The target was a helix-turn-helix DNA binding domain protein from Bongovirus.

Target sequence: MITKRELLTIQDNAPLLTVVERELVSSHIEAIDHIHKLEMAVSLIRTAAKKCAEGNYMAATAAIERVPHITQYLTI

Starting antibody Fv, numbered sequentially along each chain: VH: QITLKESGPTLVKPTQTLTLTCTVSGFSLTSYNVHWIRQPPGKALEWLGVIFSSGSTYYNAAFMSRLTITKDNSKNQVVLTMNNMDPVDTATYYCAREERGSLSLGYWGQGTLVTVSS VL: DIQMTQSPSSLSASVGDRVTITCKASQDVARNFAWYQQKPGKAPKLLIYDAYNLATGVPDRFSGSGYGTDFTFTISSLQPEDIATYFCQQVLDLPYTFGQGTKLEIK

Backbone model:
Amino acid sequence: MITKRELLTIQDNAPLLTVVERELVSSHIEAIDHIHKLEMAVSLIRTAAKKCAEGNYMAATAAIERVPHITQYLTI
Amino acid sequence: QITLKESGPTLVKPTQTLTLTCTVSGFSLTSYNVHWIRQPPGKALEWLGVIFSSGSTYYNAAFMSRLTITKDNSKNQVVLTMNNMDPVDTATYYCAREERGSLSLGYWGQGTLVTVSS
Amino acid sequence: DIQMTQSPSSLSASVGDRVTITCKASQDVARNFAWYQQKPGKAPKLLIYDAYNLATGVPDRFSGSGYGTDFTFTISSLQPEDIATYFCQQVLDLPYTFGQGTKLEIK
Repeated sequence: MITKRELLTIQDNAPLLTVVERELVSSHIEAIDHIHKLEMAVSLIRTAAKKCAEGNYMAATAAIERVPHITQYLTI
Repeated sequence: QITLKESGPTLVKPTQTLTLTCTVSGFSLTSYNVHWIRQPPGKALEWLGVIFSSGSTYYNAAFMSRLTITKDNSKNQVVLTMNNMDPVDTATYYCAREERGSLSLGYWGQGTLVTVSS
Repeated sequence: DIQMTQSPSSLSASVGDRVTITCKASQDVARNFAWYQQKPGKAPKLLIYDAYNLATGVPDRFSGSGYGTDFTFTISSLQPEDIATYFCQQVLDLPYTFGQGTKLEIK
């Protein structure tokens, strides 16, 4: 699977790309970033749920407080 | 330009209370979480606690009985208070900004060495 | 708490060498993971966030990889200015926890 680093290299070193091709590369980089931000948010939510189940509500709240800081960068 | 700078006493006697101030610039404390970390000479980093943009706090359990973090959003200041200092608390103390997109610590103060001795 | 076990603790290499440092988390942290550089007398500097993304201004000879519990930091061609201590960090759970550090020296 093509990586974000490979896509950035294509973007930086491909002056011959058409307008459409540049938009597709940029869109794919954004999609990768969105997937990773969603993974981070899900991980935080799972952590909060685990802390709740353990009765550690301070730690659960701490995990939840950080979710908006990640999700605000999602364009959906 | 984003900066953080720690200030306060560099020498503290055992049992005294340490108060350090982190003065921030280039960002709002209502939008970013600020962490305190220390590093004893030649040793690993130890996380102390965080004050969230909301004003809520969370502390490392090892220090929570004697640690308080507060802030004044209008003065751009985050304050660490640590009671009952001991020579083992000798360390460089840092404040750092949590990055919103990664949760990593992207900006650190230069640090201040606090020595605890008689 | 999530423990971070970093290896090696020290490393000596020549300019131009490929350098690899590893870090293991005691629990699955997904991509909630970072690498820092600390030069003597200086604050730590963020190099890698989200396990693999370079921080702004960081040269591309630095890279990170991994997911879950096993993470790798690589310098593809060691430069003299890379003399520092490097350490890993998980950012999934509080307290934040750091590796013990790898002191990197030039032969």

All structures and effects on binding described here were predicted by computation, and none was measured.

## Mutant 1: VL 50

VL D50->E, in CDR-L2, was predicted to leave affinity about unchanged. Either acid formed a salt bridge with target K37. The longer glutamate also reached target M40, but VH L103 lost its packing against target M40 and R66, perhaps cancelling any gain. The starting design remained the template.

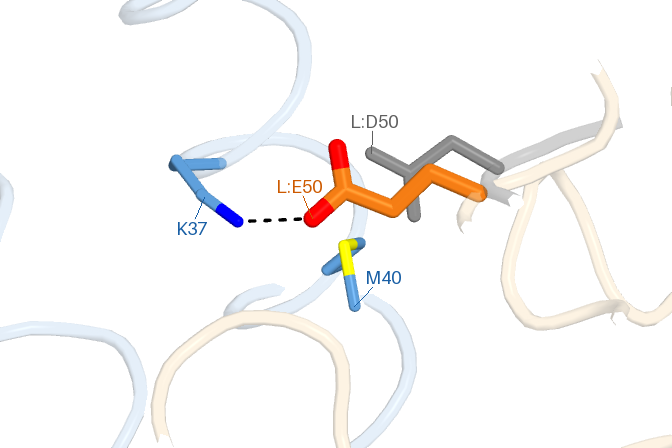
VL D50->E, with the old side chain in gray, the new one in orange, and target K37 and M40 in blue. Dashes in these pictures mark polar contacts in a single prediction; the text goes by what most predictions agree on, which may be fewer bonds.

## Mutant 2: VL 94

VL L94->E, in CDR-L3, was predicted to stabilize the complex. The leucine had only grazed target A62 and R66, whereas the glutamate lay against target A59. VH Y58 gave up that alanine and gained a hydrogen bond to target E65, while VH L103 gained a backbone hydrogen bond to target R66. Since the new acid formed no salt bridge, the benefit may have come from these adjustments. This mutant became the template.

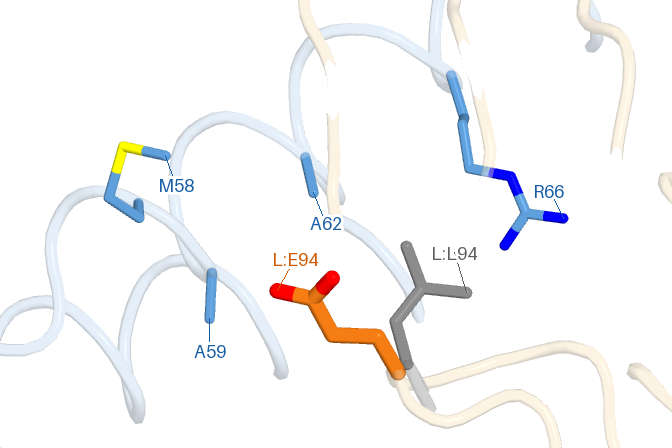
VL L94->E beside target M58, A59, A62 and R66.

## Mutant 3: VH 98, 102 and 103

The CDR-H3 edits VH E98->I/S102->R/L103->I were expected to reduce affinity sharply. In the template, VH E98 paired with the charge of target R66, VH S102 made only glancing contact, and VH L103 nestled among target M40, L44, R66 and I70. The mutant could not be placed reliably on the target. Losing the acid, adding a positive charge near target K37 or reshaping the hydrophobic contact could each have contributed. None was kept.

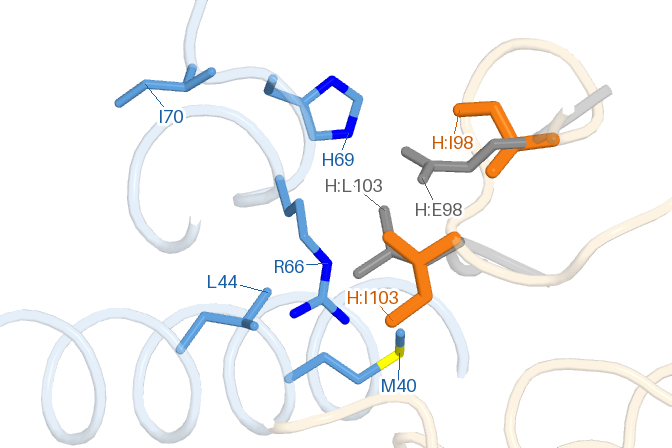
VH E98->I/L103->I with target M40, L44, R66, H69 and I70.

## Mutant 4: VH 56

VH S56->N, in CDR-H2, made no appreciable difference to predicted stability. Both small polar side chains hydrogen-bonded to target E65, which probably explained the tolerance. Asparagine also rested against that glutamate, while VH Y58 lost its packing with target M58. The template kept serine.

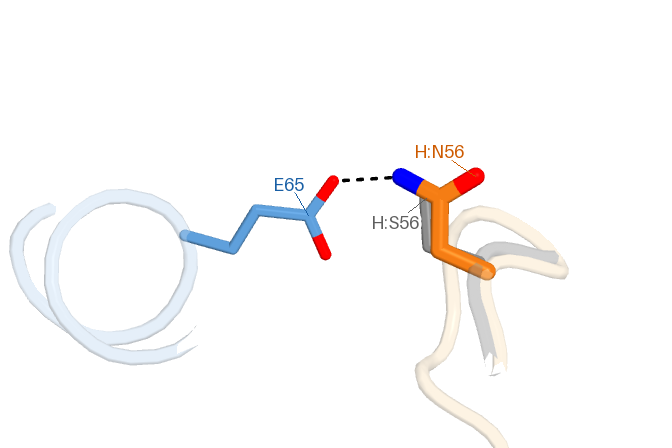
VH S56->N next to target E65.

## Mutant 5: VH 58 and 101, VL 92

VH Y58->I/VH G101->D/VL L92->Y was predicted to destabilize the complex severely. VH Y58 had covered target M58, T61 and A62 and hydrogen-bonded to target E65. VH G101 had made a backbone hydrogen bond to target K37, and VL L92 had leaned on target S43 and L44. No dependable model of the mutant complex emerged. Removing the aromatic ring, constraining CDR-H3 by replacing glycine, or crowding CDR-L3 with tyrosine were all plausible causes. The edits were discarded.

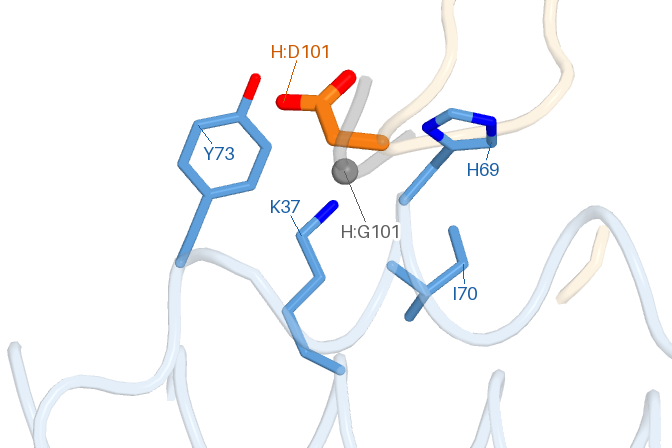
VH G101->D with target K37, H69, I70 and Y73.

## Mutant 6: VH 100

VH R100->K, in CDR-H3, was expected to reduce affinity. Arginine had lain against target H69 and hydrogen-bonded to target Q72, whereas lysine touched target Y73 instead. The charge was conserved, so the cost may have come from losing contacts suited to the flat, hydrogen-bonding guanidinium group with little in return. Arginine was retained.

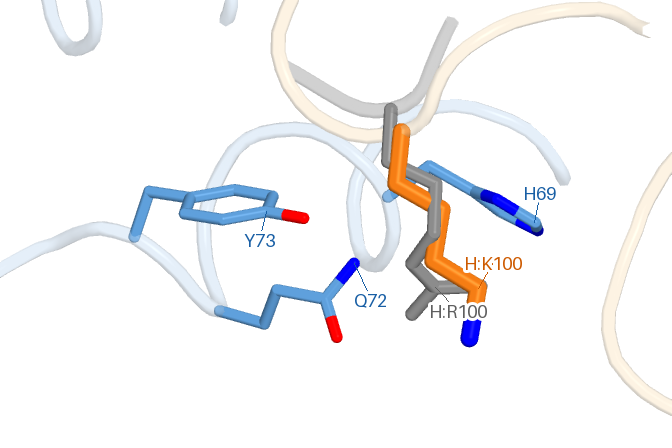
VH R100->K near target H69, Q72 and Y73.

## Mutant 7: VH 100, VL 31 and 96

With VH R100->S/VL R31->M/VL Y96->D, expected affinity stayed about level. The serine preserved the hydrogen bond to target Q72, while VH N33 and S53 took over contact with target H69. In CDR-L1, methionine gave up the salt bridge to target E39 but lay along target H36, E39 and M40. In CDR-L3, aspartate replaced the tyrosine's hydrogen bond and packing at target R66 with a salt bridge. Gains and losses may have balanced, and the template was unchanged.

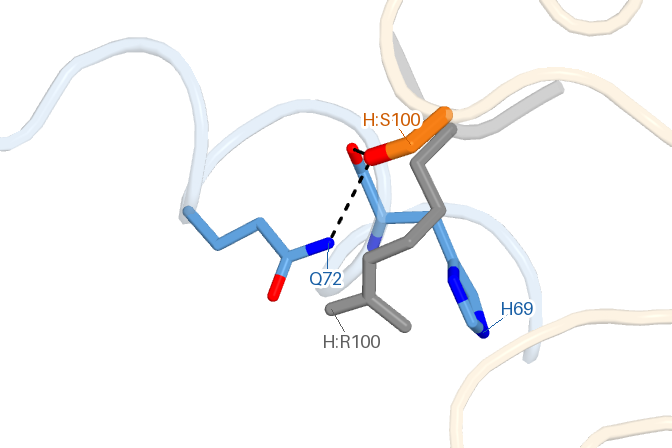
VH R100->S with target H69 and Q72.

## Mutant 8: VH 53 and 99, VL 32

VH S53->D/VH E99->R/VL N32->L was expected to enhance affinity. In CDR-H2, serine had scarcely reached target H69, but aspartate packed and hydrogen-bonded there, as did VH N33. In CDR-L1, leucine kept the asparagine's contact with target M40 and extended it to target L44, a good chemical match for this nonpolar patch. VH position 99, in CDR-H3, made no persistent contact before or after.

The gain came although VH D53 sat near the like charge of target E65 and VH E98 lost its salt bridge to target R66. No edit could be credited alone, and all three entered the template.

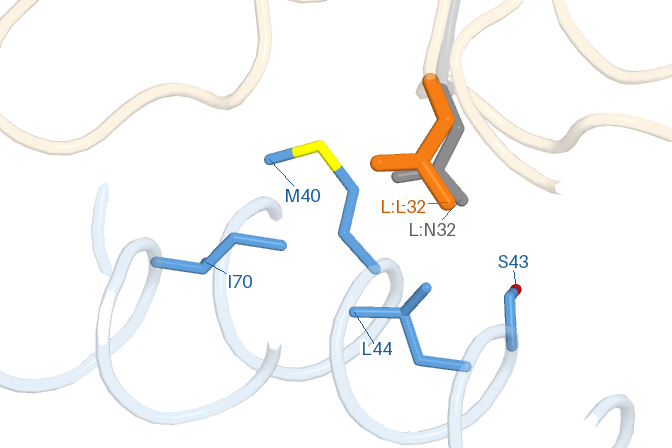
VL N32->L with target M40, S43, L44 and I70.

## Mutant 9: VH 56

On the new template, VH S56->N was predicted to be neutral. Asparagine again kept the hydrogen bond to target E65 and added packing against it, apparently to little effect. Serine stayed.

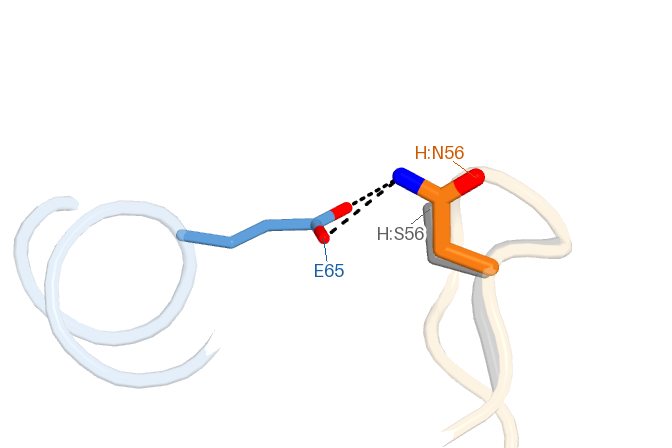
VH S56->N alongside target E65.

## Mutant 10: VH 100

Repeating VH R100->K left expected affinity essentially unaltered. In this template arginine simply rested against target Y73, and lysine did the same. The contacts with target H69 and Q72 lost in mutant 6 were no longer at stake, which probably explained the different result. The edit was not adopted.

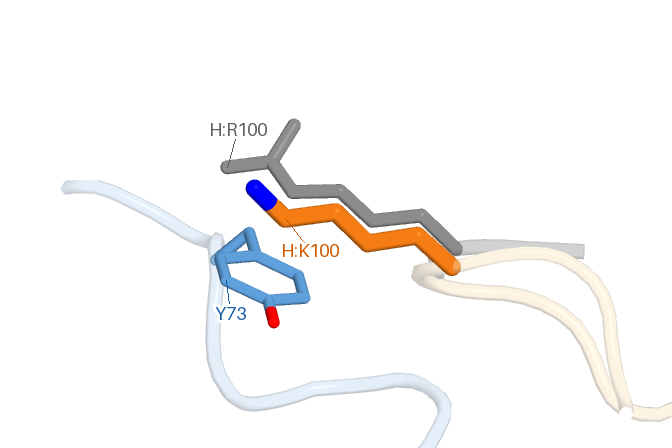
VH R100->K beside target Y73.

## Mutant 11: VL 94

The reversion VL E94->L was predicted to stabilize the complex. By now the glutamate only brushed target A62, whereas the restored leucine packed against target R66. VH F52 and Y58 regained contact with target A62 and A59, respectively, although VH S56 and Y58 lost hydrogen bonds to target E65 and VL L32 drew away from target L44. The edits of mutant 8 had apparently changed which residue suited this position. The revertant became the template.

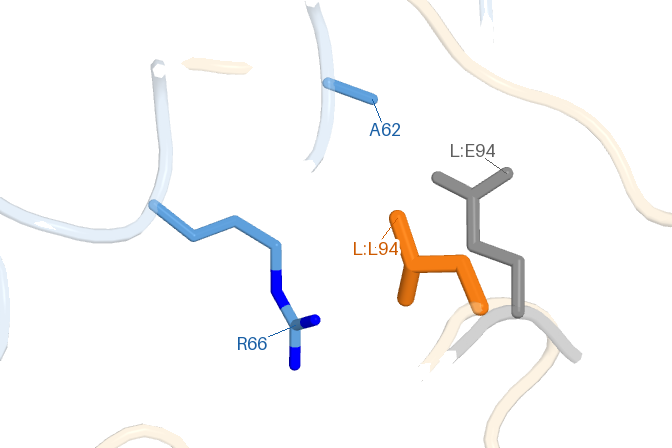
VL E94->L with target A62 and R66.

## Mutant 12: VH 98 and 100, VL 52

Reduced affinity was expected for VH E98->S/VH R100->L/VL Y52->Q. Serine lost the glutamate's faint contact with target H69, while leucine kept the arginine's packing against target Y73. In CDR-L2, glutamine did not reproduce the tyrosine's hydrogen bond and packing at target H36. VH N33 and D53 also stopped packing against target H69, so an indirect shift of the loops was possible. The cause was not isolated, and the template stood.

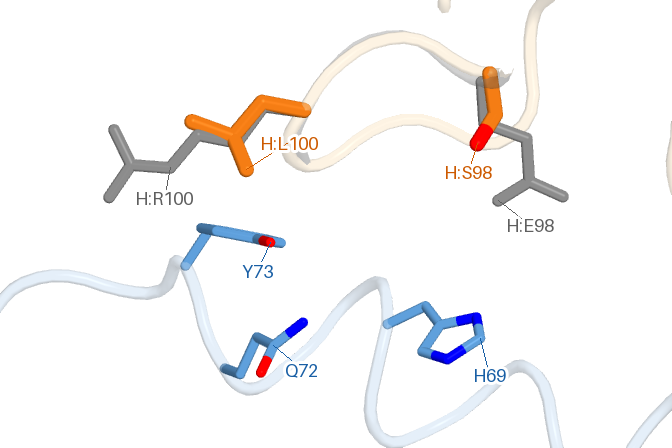
VH E98->S/R100->L near target H69, Q72 and Y73.

## Mutant 13: VH 52

VH F52->R, in CDR-H2, was predicted to destabilize the complex. The phenyl ring had spanned target A62, E65 and R66. Arginine concentrated on target E65, forming a salt bridge and a hydrogen bond to its backbone, while VH N33 and D53 lost contacts with target H69. The new charge pair apparently could not replace broad aromatic packing along the helix. Phenylalanine was kept.

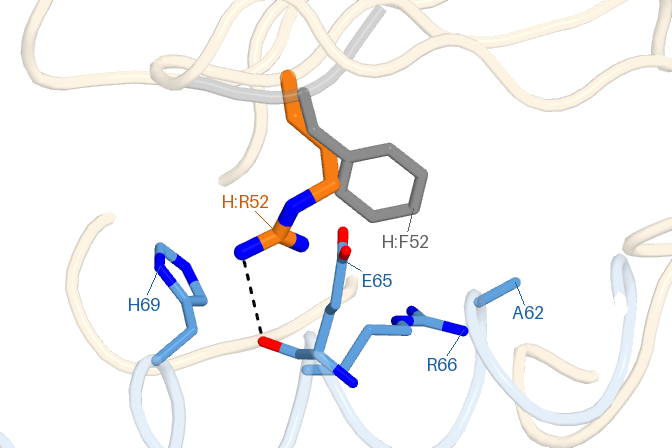
VH F52->R with target A62, E65, R66 and H69.

## Mutant 14: VH 33

VH N33->G, in CDR-H1, had little effect on predicted stability. Removing the side chain ended its hydrogen bond and packing at target H69, and VH D53 lost the same interactions. VH S56 and Y58 recovered their hydrogen bonds to target E65, possibly in compensation. The template retained asparagine.

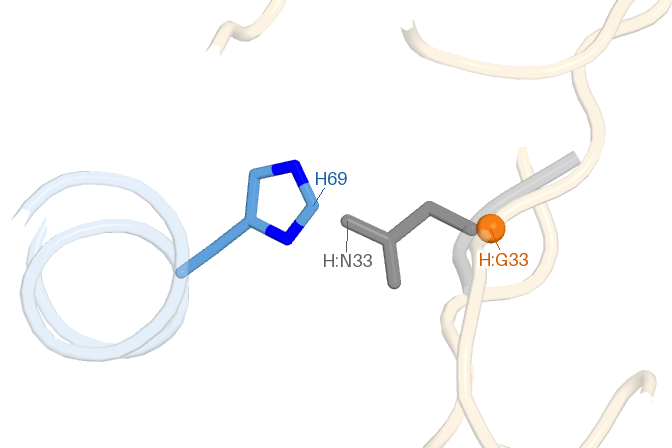
VH N33->G next to target H69.

## Mutant 15: VH 53 and 100, VL 52

VH D53->S/VH R100->P/VL Y52->S was expected neither to enhance nor to reduce affinity appreciably. VH S53 largely lost contact with target H69 but removed the like charge near target E65. Proline still lay against target Y73, and VL S52 gave up the tyrosine's contacts with target H36. None of the replaced side chains therefore seemed indispensable, at least in this combination. The edits were not carried forward.

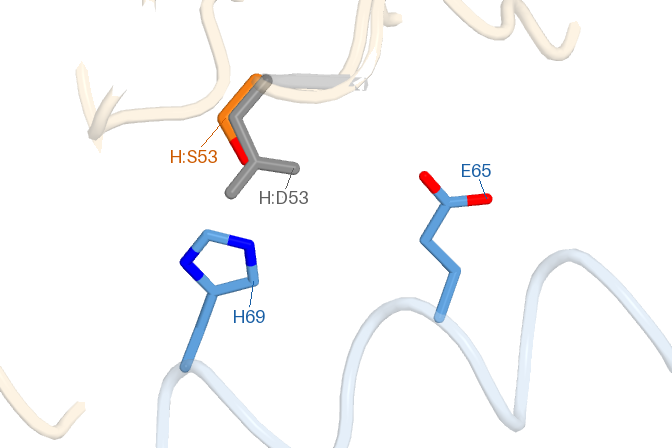
VH D53->S with target E65 and H69.

## The final design

The best design was mutant 11, which differed from the start by VH S53->D/VH E99->R/VL N32->L. Together these edits were predicted to stabilize the complex greatly, although confidence in the modelled interface was only moderate.

Final sequence: VH: QITLKESGPTLVKPTQTLTLTCTVSGFSLTSYNVHWIRQPPGKALEWLGVIFDSGSTYYNAAFMSRLTITKDNSKNQVVLTMNNMDPVDTATYYCARERRGSLSLGYWGQGTLVTVSS VL: DIQMTQSPSSLSASVGDRVTITCKASQDVARLFAWYQQKPGKAPKLLIYDAYNLATGVPDRFSGSGYGTDFTFTISSLQPEDIATYFCQQVLDLPYTFGQGTKLEIK

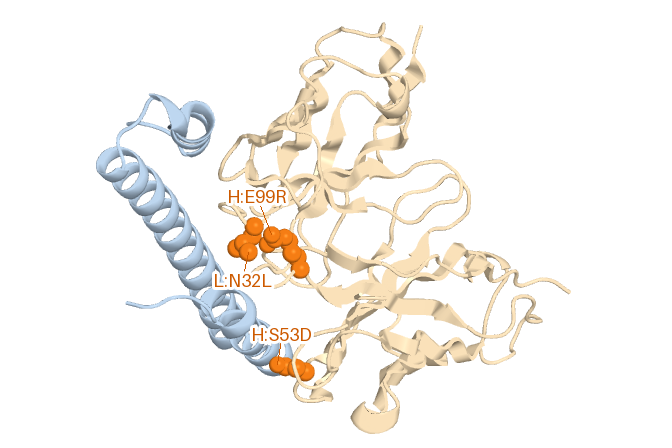
The final complex, with the target in pale blue, the binder in pale orange, and side chains that differ from the start as orange spheres.

The predictions favored a binder with a nonpolar center. Aromatic rings at VH 52 and 58 covered the target helix from M58 to R66, and leucines at VH 103 and VL 32, 92 and 94 met the surface formed by target M40, L44, R66 and I70. Single edits supported VH F52 and, in the final background only, VL L94. The evidence for the others came from contacts and combined edits.

Around this center, the favored design had acids at VL 50 and 93 for target K37 and K51, arginine at VL 31 for target E39, and hydrogen-bonding groups at VH 54 for target E65, VH 33 and 53 for target H69, and VL 96 for target R66. Several of these polar contacts could be exchanged at little predicted cost, and VH 100 tolerated substitution once it touched only target Y73. The predictions argued against trading the VH F52 ring for arginine and, with less certainty about the individual culprits, against combined edits that disturbed VH Y58, E98, G101, S102 or L103, or VL L92.